# Antibody Fv replacements against Tateyamaria cell division protein ZapA

Target, ZapA: MTVTVGTVAQNPLLEGHVQRLLQELDALPQQEKTSAALAITAGLLEYAAYEMAQSDEARQVARLILLAADMERTAEDLRGEATRADQH

Starting Fv, numbered sequentially along each chain: VH: QVQLVQSGAEVKKPGASVKVSCKASGYTFTDYGINWVRQAPGQGLEWMGLIYPIAGLTNYAQKLQGRVTMTTDTSTSTAYMELRSLRSDDTAVYYCARIDYPKPFSYWGQGTLVTVSS VL: DIQMTQSPSSLSASVGDRVTITCKASQNILKYLGWYQQKPGKAPKRLIYSISKLASGVPSRFSGSGSGTEFTLTISNLQPEDFATYYCQQNRILTVTFGQGTKLEIK

Computed backbone of the complex, before any changes:
């Protein structure tokens, strides 16, 4: 049995902001939901990498910022594919 | 002490390729990425792209997509930047710089002049 | 790509003056803004990161401020060694853009 505890549960203000973010994502057109979610996730990973770097963990910082870059590239690819298909 | 030492100046003709090297010392090469930045005579700085030796991950400036390749050789702690299909407006000093994200100090190579002329 | 626009492109000032250089981003870059100093024939030197944090060894007469899309570098009590070109730089998610540069000349 795996017990998962909500990571933002100890900060009700942050938890509320996450819930609003998810509601705003759900309100987007279907074809934009994934790319928007990936771009936001990339920004959060960027923030985490920046904060981790203050603790002198160079290898883990690199891992996080490289994941952020991959997610941003994937989001751009999804947006670009939609554009190319429309211009066929 | 951290050092980045680049290969020497090159003169090339339009249509050729150039490969600039950047040998790192004084730190664990695989823990940090390398930026490549160029500066045409009398002009500002232009970011070309970056590479992280871990997994060889690269990110290139959109303007240079398709013409640039960045690689590393971890056994010699050396980063490489190859620019293909050279044009006269590729004449610049090319710099490598260690990615020290987001620490306040970064290390730059001494620069490599690449001149493209017919 | 995010565009970075600096102003002015050049300025002249006297020793002891206070000067301000402005940088505008084409979109919100959060806190991922740095400033570099470059002297002729030399590689750039990082002055400021995260908008306002001074790099090691940088005199306290250098300061940075701003947020979102608009940022400033301020040099107070200008010294002869501050003659250089200054660049702003954004670094969102390992994608880097420099401003066009501001040449500071000492009268």
């Amino acid at each position: 049995m795996t017990v998962t505890v909500g990571t933002v549960a100890q900060n009700p203000l942050l938890e509320g902001h996450v819930q609003r973010l998810l509601q705003e994502l759900d309100a987007l057109p279907q074809q934009e939901k994934t790319s928007a979610a990936l771009a936001i996730t990339a920004g959060l990973l960027e923030y985490a990498a920046y904060e981790m770097a203050q603790s002198d963990e160079a290898r883990q910082v690199a891992r996080l910022i490289l994941l952020a870059a991959d997610m941003e590239r994937t989001a751009e690819d999804l947006r670009g594919e939609a554009t190319r298909a429309d211009q066929h | 002490q951290v050092q980045l030492v680049q290969s020497g100046a090159e003169v090339k003709k339009p249509g050729a390729s150039v490969k600039v090297s950047c040998k790192a010392s004084g730190y664990t090469f695989t823990d940090y990425g390398i930026n490549w930045v160029r500066q045409a005579p009398g002009q500002g700085l232009e970011w070309m792209g970056l590479i992280y030796p871990i997994a060889g991950l690269t990110n290139y400036a959109q303007k240079l997509q398709g013409r640039v390749t960045m690689t590393t050789d971890t056994s010699t702690s050396t980063a490489y930047m190859e620019l293909r299909s050279l044009r006269s407006d590729d004449t610049a000093v090319y710099y490598c710089a260690r990615i020290d994200y987001p620490k306040p100090f970064s290390y730059w190579g001494q620069g490599t002049l690449v001149t493209v002329s017919s | 790509d995010i565009q970075m626009t600096q102003s002015p492109s050049s300025l002249s000032a006297s020793v002891g003056d206070r000067v301000t250089i402005t940088c505008k981003a084409s979109q919100n870059i959060l806190k991922y803004l740095g400033w570099y100093q470059q002297k002729p024939g030399k590689a750039p030197k990082r002055l400021i990161y995260s908008i306002s944090k001074l790099a090691s060894g940088v005199p306290s007469r250098f300061s940075g401020s701003g947020s979102g899309t608009e940022f400033t570098l301020t040099i107070s009590n200008l010294q002869p060694e501050d003659f250089a070109t200054y660049y702003c730089q954004q670094n969102r998610i390992l994608t880097v853009t420099f401003g066009q540069g501001t040449k500071l000349e000492i009268k």

Structures and outcomes were computed, not measured, with each replacement judged by how a model rated the predicted interface.

## VL Y32F and VL R92N

The first candidate combined VL Y32F with VL R92N and ranked far lower than the starting design, which remained the baseline. VL Tyr32 and VL Arg92 had both rested against target Glu46, the arginine forming a salt bridge. The candidate could not be placed reliably. Losing the positive charge was a plausible cause, although the tyrosine hydroxyl was removed at the same time.

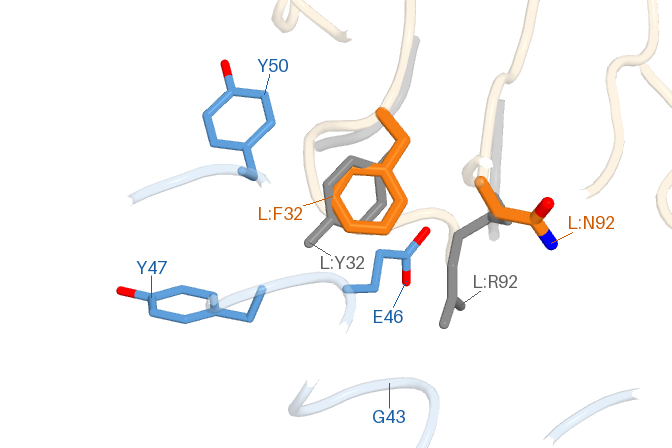
VL Y32F and VL R92N overlaid on the earlier pose, with old side chains gray, new ones orange, and target Gly43, Glu46, Tyr47 and Tyr50 blue. Each close-up shows one of several predicted models, with close polar atoms joined by dashes; some don't hold up in repeat predictions, and the text doesn't count them.

## VL K53Q and VL I93Y

With VL K53Q and VL I93Y, predicted binding was reduced. VL Lys53 had only grazed target Tyr50 and Gln54, whereas VL Ile93 in CDR-L3 had contacted target Ala42, Glu46, Ala68 and Ala69, its backbone hydrogen-bonding to the glutamate. No dependable pose emerged. A tyrosine hydroxyl may suit this alanine-rich surface poorly, but neither replacement was tested alone.

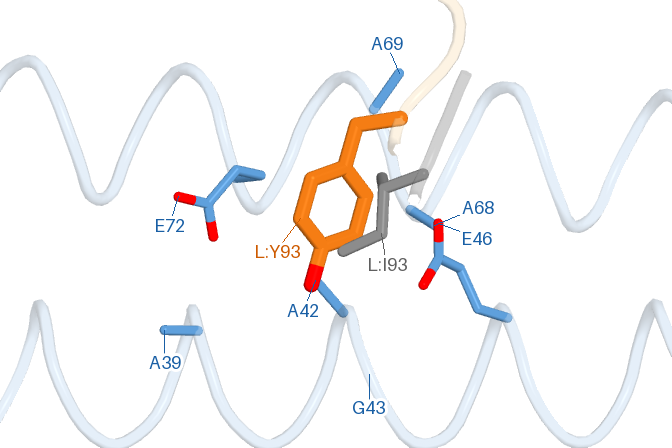
VL I93Y beside target Ala42, Glu46, Ala68 and Ala69.

## VH Y101E and VL L94I

The candidate carrying VH Y101E and VL L94I was much less likely to bind, by the model. VH Tyr101 in CDR-H3 had lain against target Ala49, Tyr50, Val61 and Ile65, and VL Leu94 had also touched that isoleucine. The new arrangement was uncertain. Burying a carboxylate in this hydrophobic patch was probably costly, though altered branching at VL 94 may have contributed.

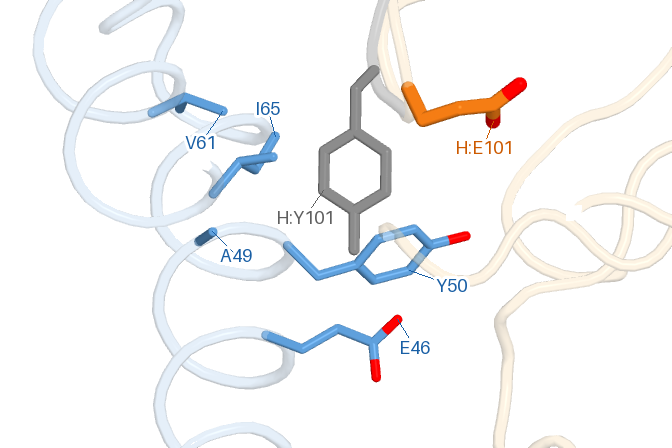
VH Y101E with target Ala49, Tyr50, Val61 and Ile65.

## VH Y101F and VL K53F

VH Y101F together with VL K53F left predicted binding essentially unchanged, and the baseline was kept. VH Phe101 still met target Ala49, Tyr50 and Ile65, trading Val61 for Glu46, while VL Phe53 merely brushed target Tyr50. This suggested that the ring at VH 101 mattered more than its hydroxyl.

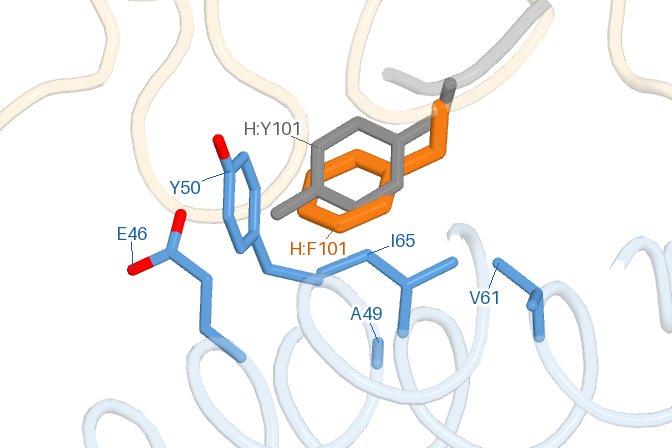
VH Y101F among target Glu46, Ala49, Tyr50, Val61 and Ile65.

## VH Y52G

The single replacement VH Y52G sharply decreased predicted affinity. VH Tyr52 in CDR-H2 had covered target Ala62 and Leu66, a helical turn apart, and without it the model found no convincing pose. Glycine presumably left this nonpolar surface uncovered and may also have loosened the loop.

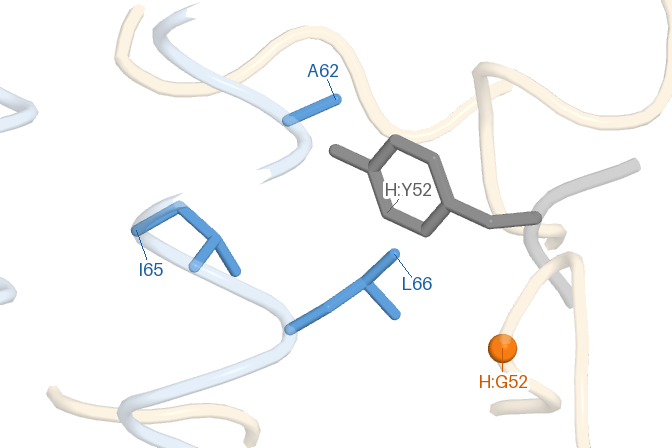
VH Y52G near target Ala62, Ile65 and Leu66.

## VH Y101L and VL Y32F

Pairing VH Y101L with VL Y32F gave a candidate predicted to bind more weakly. Its contacts could not be assigned reliably. Leucine is hydrophobic but may not reproduce the fit of a flat ring against target Tyr50 and Ile65. The loss of the VL Tyr32 hydroxyl near target Glu46 was another possible cause.

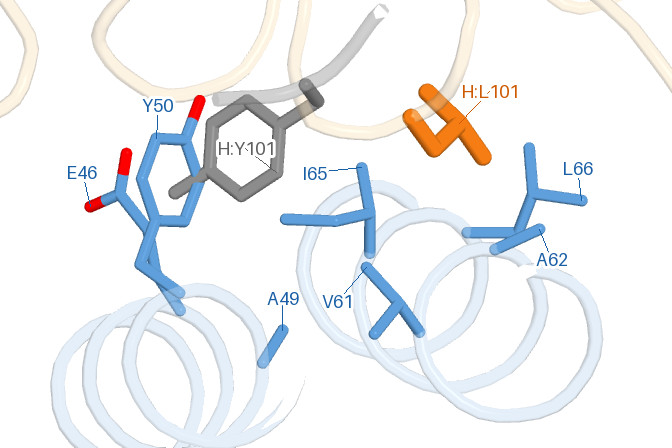
VH Y101L with target Ala49, Tyr50, Val61 and Ile65.

## VL S50G and VL I93Q

The combination of VL S50G and VL I93Q ranked lower and yielded no trustworthy pose. Glycine removed the CDR-L2 hydroxyl that had hydrogen-bonded to target Tyr50, and glutamine introduced a polar amide where VL Ile93 had met target alanines. Either change could have accounted for the decline.

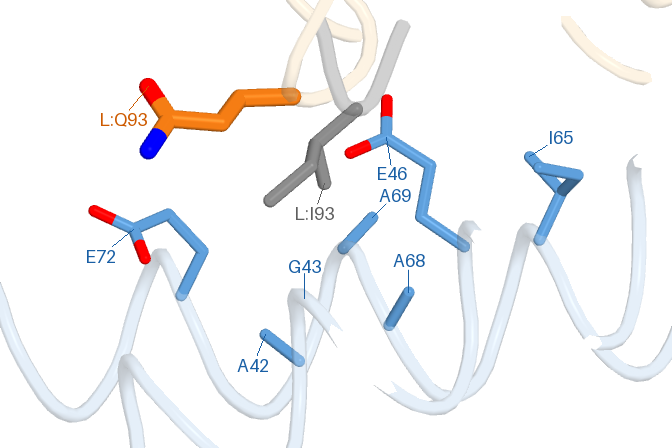
VL I93Q near target Ala42, Glu46, Ala68 and Ala69.

## VH Y101F and VL L30F

With VH Y101F and VL L30F, predicted binding was improved, and this candidate became the baseline. VH Phe101 retained the tyrosine's contacts with target Ala49, Tyr50, Val61 and Ile65. At VL 30 in CDR-L1, neither side chain touched the target consistently, so these contacts did not explain the gain. VH Y101F had brought no benefit alongside VL K53F, but neither pairing isolated its effect.

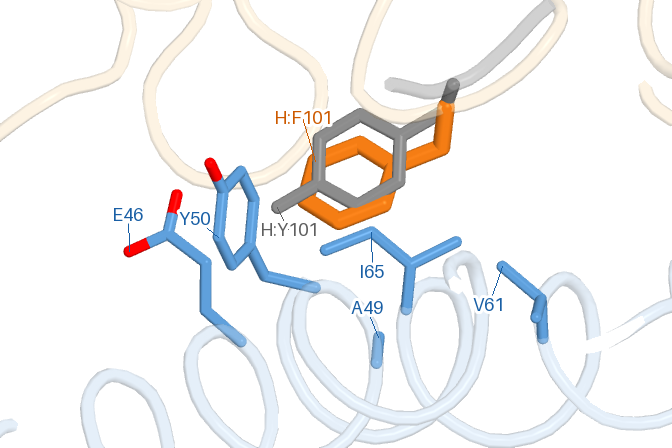
VH Y101F beside target Ala49, Tyr50, Val61 and Ile65.

## VH N59A and VL S50F

Adding VH N59A and VL S50F greatly reduced predicted binding. VH 59 stayed at the fringe of target Arg73, while VL Phe50 kept the serine's contact with target Tyr50 and reached Gln54. VH gained packing elsewhere, but target Tyr50 lost its contact with VL Lys31 and its hydrogen bond to VL Lys53, and VL Ile93 left target Ala42. The larger ring may have shifted the Fv, although it was not tested alone.

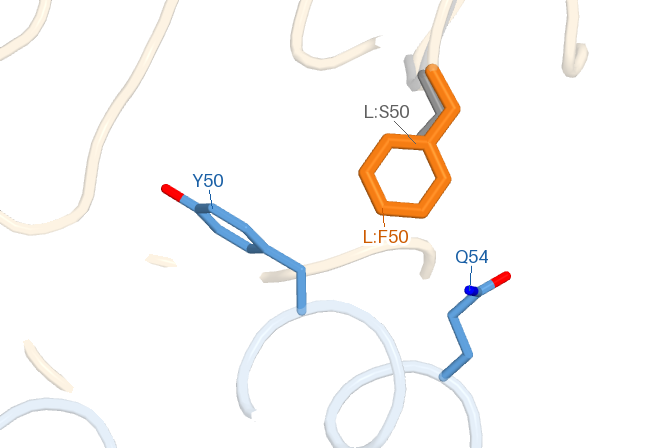
VL S50F with target Tyr50 and Gln54, the old binder overlaid on the new pose.

## VH Y52W and VH A55G

The candidate with VH Y52W and VH A55G ranked about level with the baseline and was not retained. VH Trp52 kept target Ala62 but exchanged Leu66 for Ile65, while VH Gly55 came within slight contact of target Leu66. New packing elsewhere, including VH Leu57 against target Ala69, may have offset contacts lost by VL Lys53 and VL Ile93.

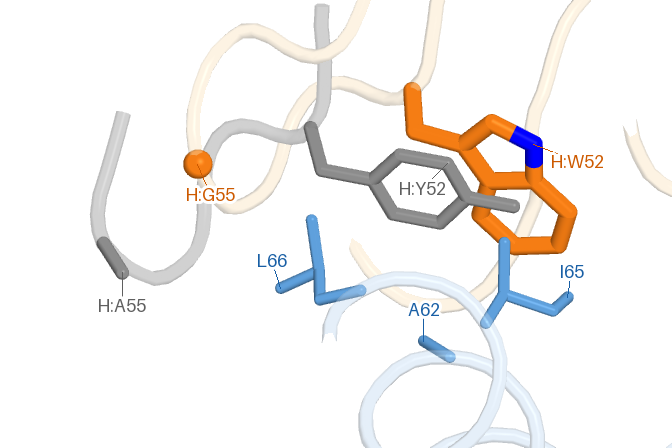
VH Y52W and VH A55G near target Ala62, Ile65 and Leu66.

## VL I93L

VL I93L made little difference to predicted affinity, so isoleucine stayed. Leucine preserved the backbone hydrogen bond to target Glu46 and the packing against target Ala42, Glu46, Ala68 and Glu72, though not Ala69. The site appeared to accept either aliphatic shape.

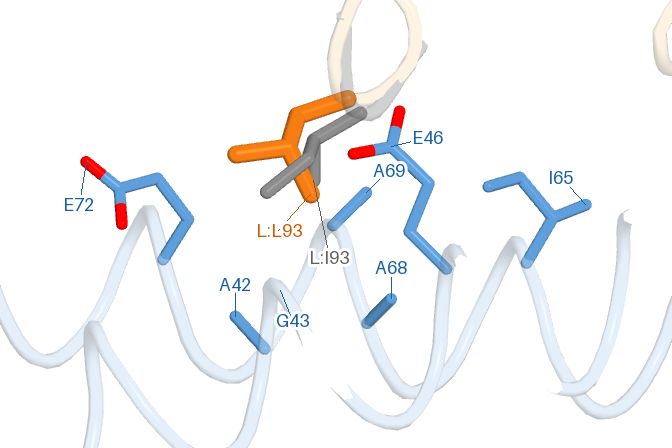
VL I93L among target Ala42, Glu46, Ala68, Ala69 and Glu72.

## VH L57W and VH N59Y

The CDR-H2 pair VH L57W and VH N59Y produced a candidate predicted to bind more tightly, and both were carried forward. VH Leu57 had reached only target Leu66; tryptophan extended along the helix to target Ala69, Asp70 and Arg73 and hydrogen-bonded to the aspartate. VH Tyr59 formed a hydrogen bond with target Glu76, whereas asparagine had only skimmed target Arg73. Longer reach and new polar contacts plausibly helped, but the contributions were not separated.

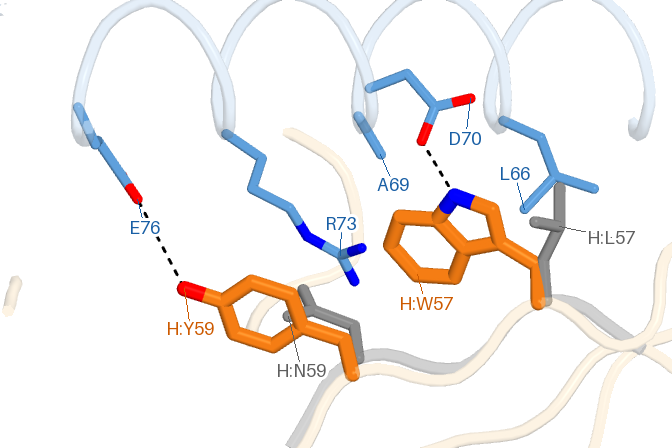
VH L57W and VH N59Y with target Leu66, Ala69, Asp70, Arg73 and Glu76.

## VH W57L and VL I93L

Combining the reversion VH W57L with VL I93L left predicted binding about the same, and the baseline stood. VH Leu57 again touched only target Leu66, and VL Leu93 lost target Ala69, while VL Leu94 picked up both of these target residues. That packing may have compensated, and the result cautioned against crediting the preceding gain to tryptophan alone.

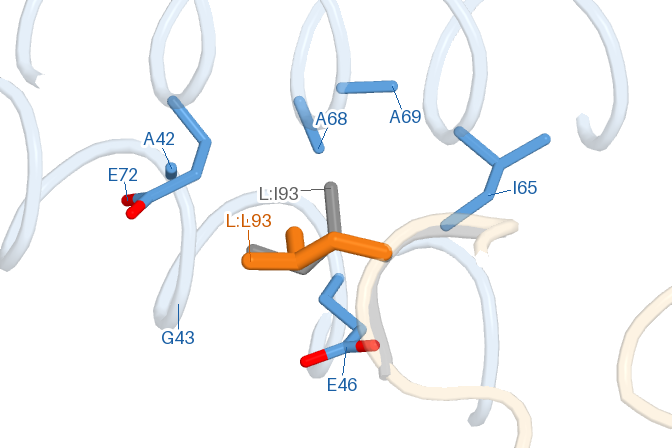
VL I93L beside target Ala42, Glu46, Ala68, Ala69 and Glu72.

## VL Y32E

Predicted affinity decreased with VL Y32E. In the baseline, VL Tyr32 of CDR-L1 lay against target Glu46 and Tyr50. Glutamate gave up the contact with target Tyr50 and brought a negative charge close to target Glu46. Repulsion and lost aromatic packing probably outweighed the new contacts of VL Phe30 with target Glu46, Tyr47 and Tyr50.

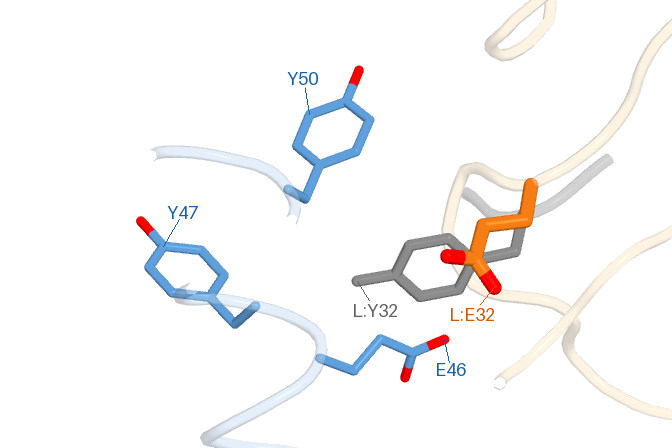
VL Y32E near target Glu46, Tyr47 and Tyr50.

## VH D31Y

The VH D31Y candidate was less likely to bind, by the model. VH Asp31 in CDR-H1 had formed a salt bridge with target Arg59. Tyrosine lay against target Ala58 and Arg59, but the added surface apparently did not make up for the charge pair. The hydrogen bond from VL Lys53 to target Tyr50 also disappeared.

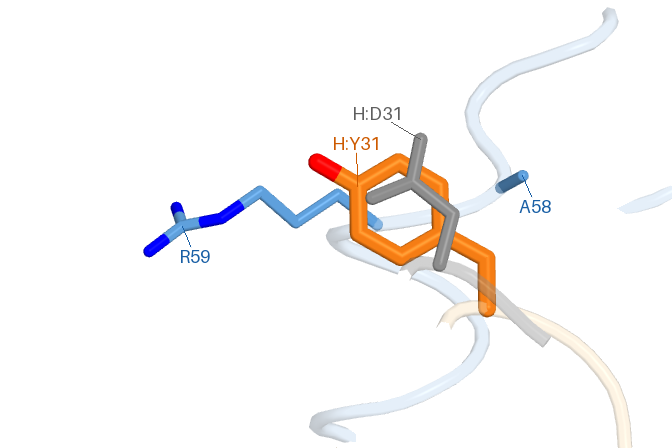
VH D31Y beside target Ala58 and Arg59.

## VH Y52W

Introduced alone, VH Y52W ranked far lower than the baseline. Tryptophan added target Ile65 to the existing contacts with Ala62 and Leu66, but VH Trp57 lost its packing against target Asp70, and VH Phe101 moved from target Glu46 and Ala49 to Ala53. The same replacement had been tolerated with VH Gly55, before VH 57 and VH 59 were enlarged. Crowding within CDR-H2 was therefore a possible explanation.

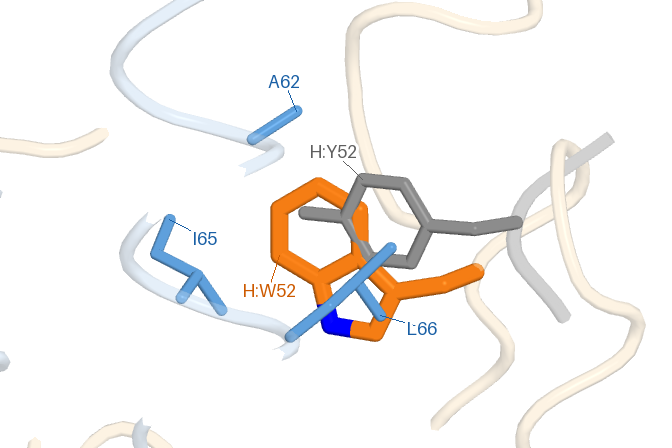
VH Y52W with target Ala62, Ile65 and Leu66.

## VL I93F

VL I93F increased predicted affinity and entered the baseline. Phenylalanine kept the isoleucine's contacts, including the backbone hydrogen bond to target Glu46, and also reached target Gly43. VL Leu94 gained target Leu66, although VH Thr58 lost its backbone hydrogen bond to target Arg73 and VH Phe101 left target Glu46. A broad nonpolar ring probably covered this surface of small residues more fully. The earlier VL Tyr93 candidate had differed in its hydroxyl, its accompanying replacement and its background.

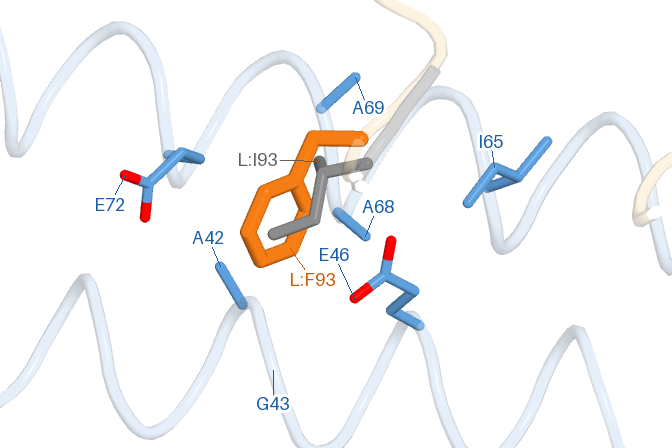
VL I93F among target Ala42, Gly43, Glu46, Ala68, Ala69 and Glu72.

## VH I54L

Predicted binding was effectively unchanged by VH I54L, which was not adopted. Leucine at this CDR-H2 position settled against target Arg59, which isoleucine had only grazed in the baseline. Closer nonpolar contact with a flexible, charged side chain seemed to add little.

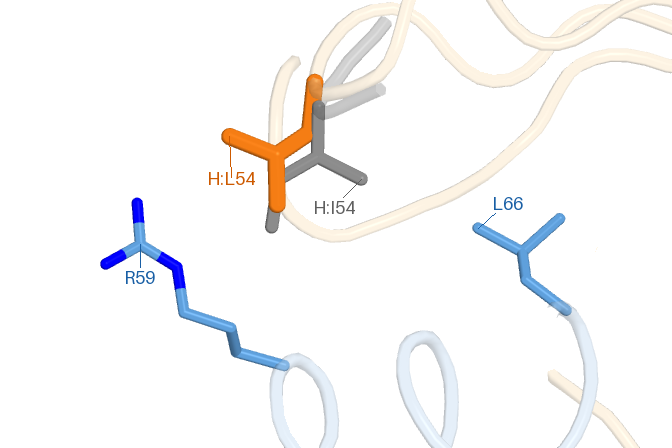
VH I54L near target Arg59 and Leu66.

## The design with VH L57W, N59Y and Y101F and VL L30F and I93F

The best design overall was the VL I93F candidate, which also carried VH L57W, VH N59Y, VH Y101F and VL L30F. It ranked far higher than the starting Fv, and its interface was predicted with confidence.

Final sequence: VH: QVQLVQSGAEVKKPGASVKVSCKASGYTFTDYGINWVRQAPGQGLEWMGLIYPIAGWTYYAQKLQGRVTMTTDTSTSTAYMELRSLRSDDTAVYYCARIDFPKPFSYWGQGTLVTVSS VL: DIQMTQSPSSLSASVGDRVTITCKASQNIFKYLGWYQQKPGKAPKRLIYSISKLASGVPSRFSGSGSGTEFTLTISNLQPEDFATYYCQQNRFLTVTFGQGTKLEIK

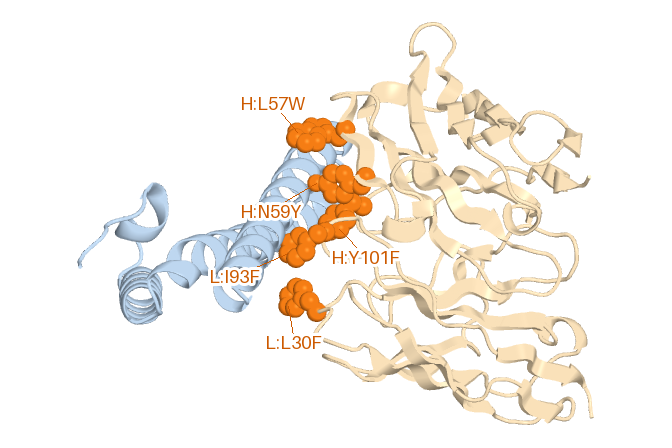
The whole final complex, with the target pale blue, the binder pale orange and side chains that differ from the start as orange spheres.

The predictions favored aromatic side chains over the nonpolar parts of the ZapA helices. Phenylalanine suited VH 101, against target Ala49, Tyr50, Val61 and Ile65, and VL 93, against target Ala42, Gly43, Ala68 and Ala69; the latter was the only gain traced to a single replacement. VH Tyr52 and VL Leu94 covered the stretch around target Ala62, Ile65 and Leu66. VH Trp57 and VH Tyr59 were favored as a pair, although the tryptophan appeared replaceable and their hydrogen bonds were not evident in the final model. VL Phe30 had no clear contact role.

Around this core, the predictions favored complementary charges, with VL Arg92 at target Glu46 and VH Asp31 near target Arg59, though only the former remained a salt bridge in the final model. They also favored retaining VL Tyr32 and the small VL Ser50 beside target Tyr50. Single replacements argued against an acid at VL 32, tyrosine at VH 31, and either glycine or, with the enlarged CDR-H2, tryptophan at VH 52. Paired replacements suggested, less directly, avoiding glutamate or leucine at VH 101, polar groups at VL 93, bulk at VL 50 and loss of the positive charge at VL 92.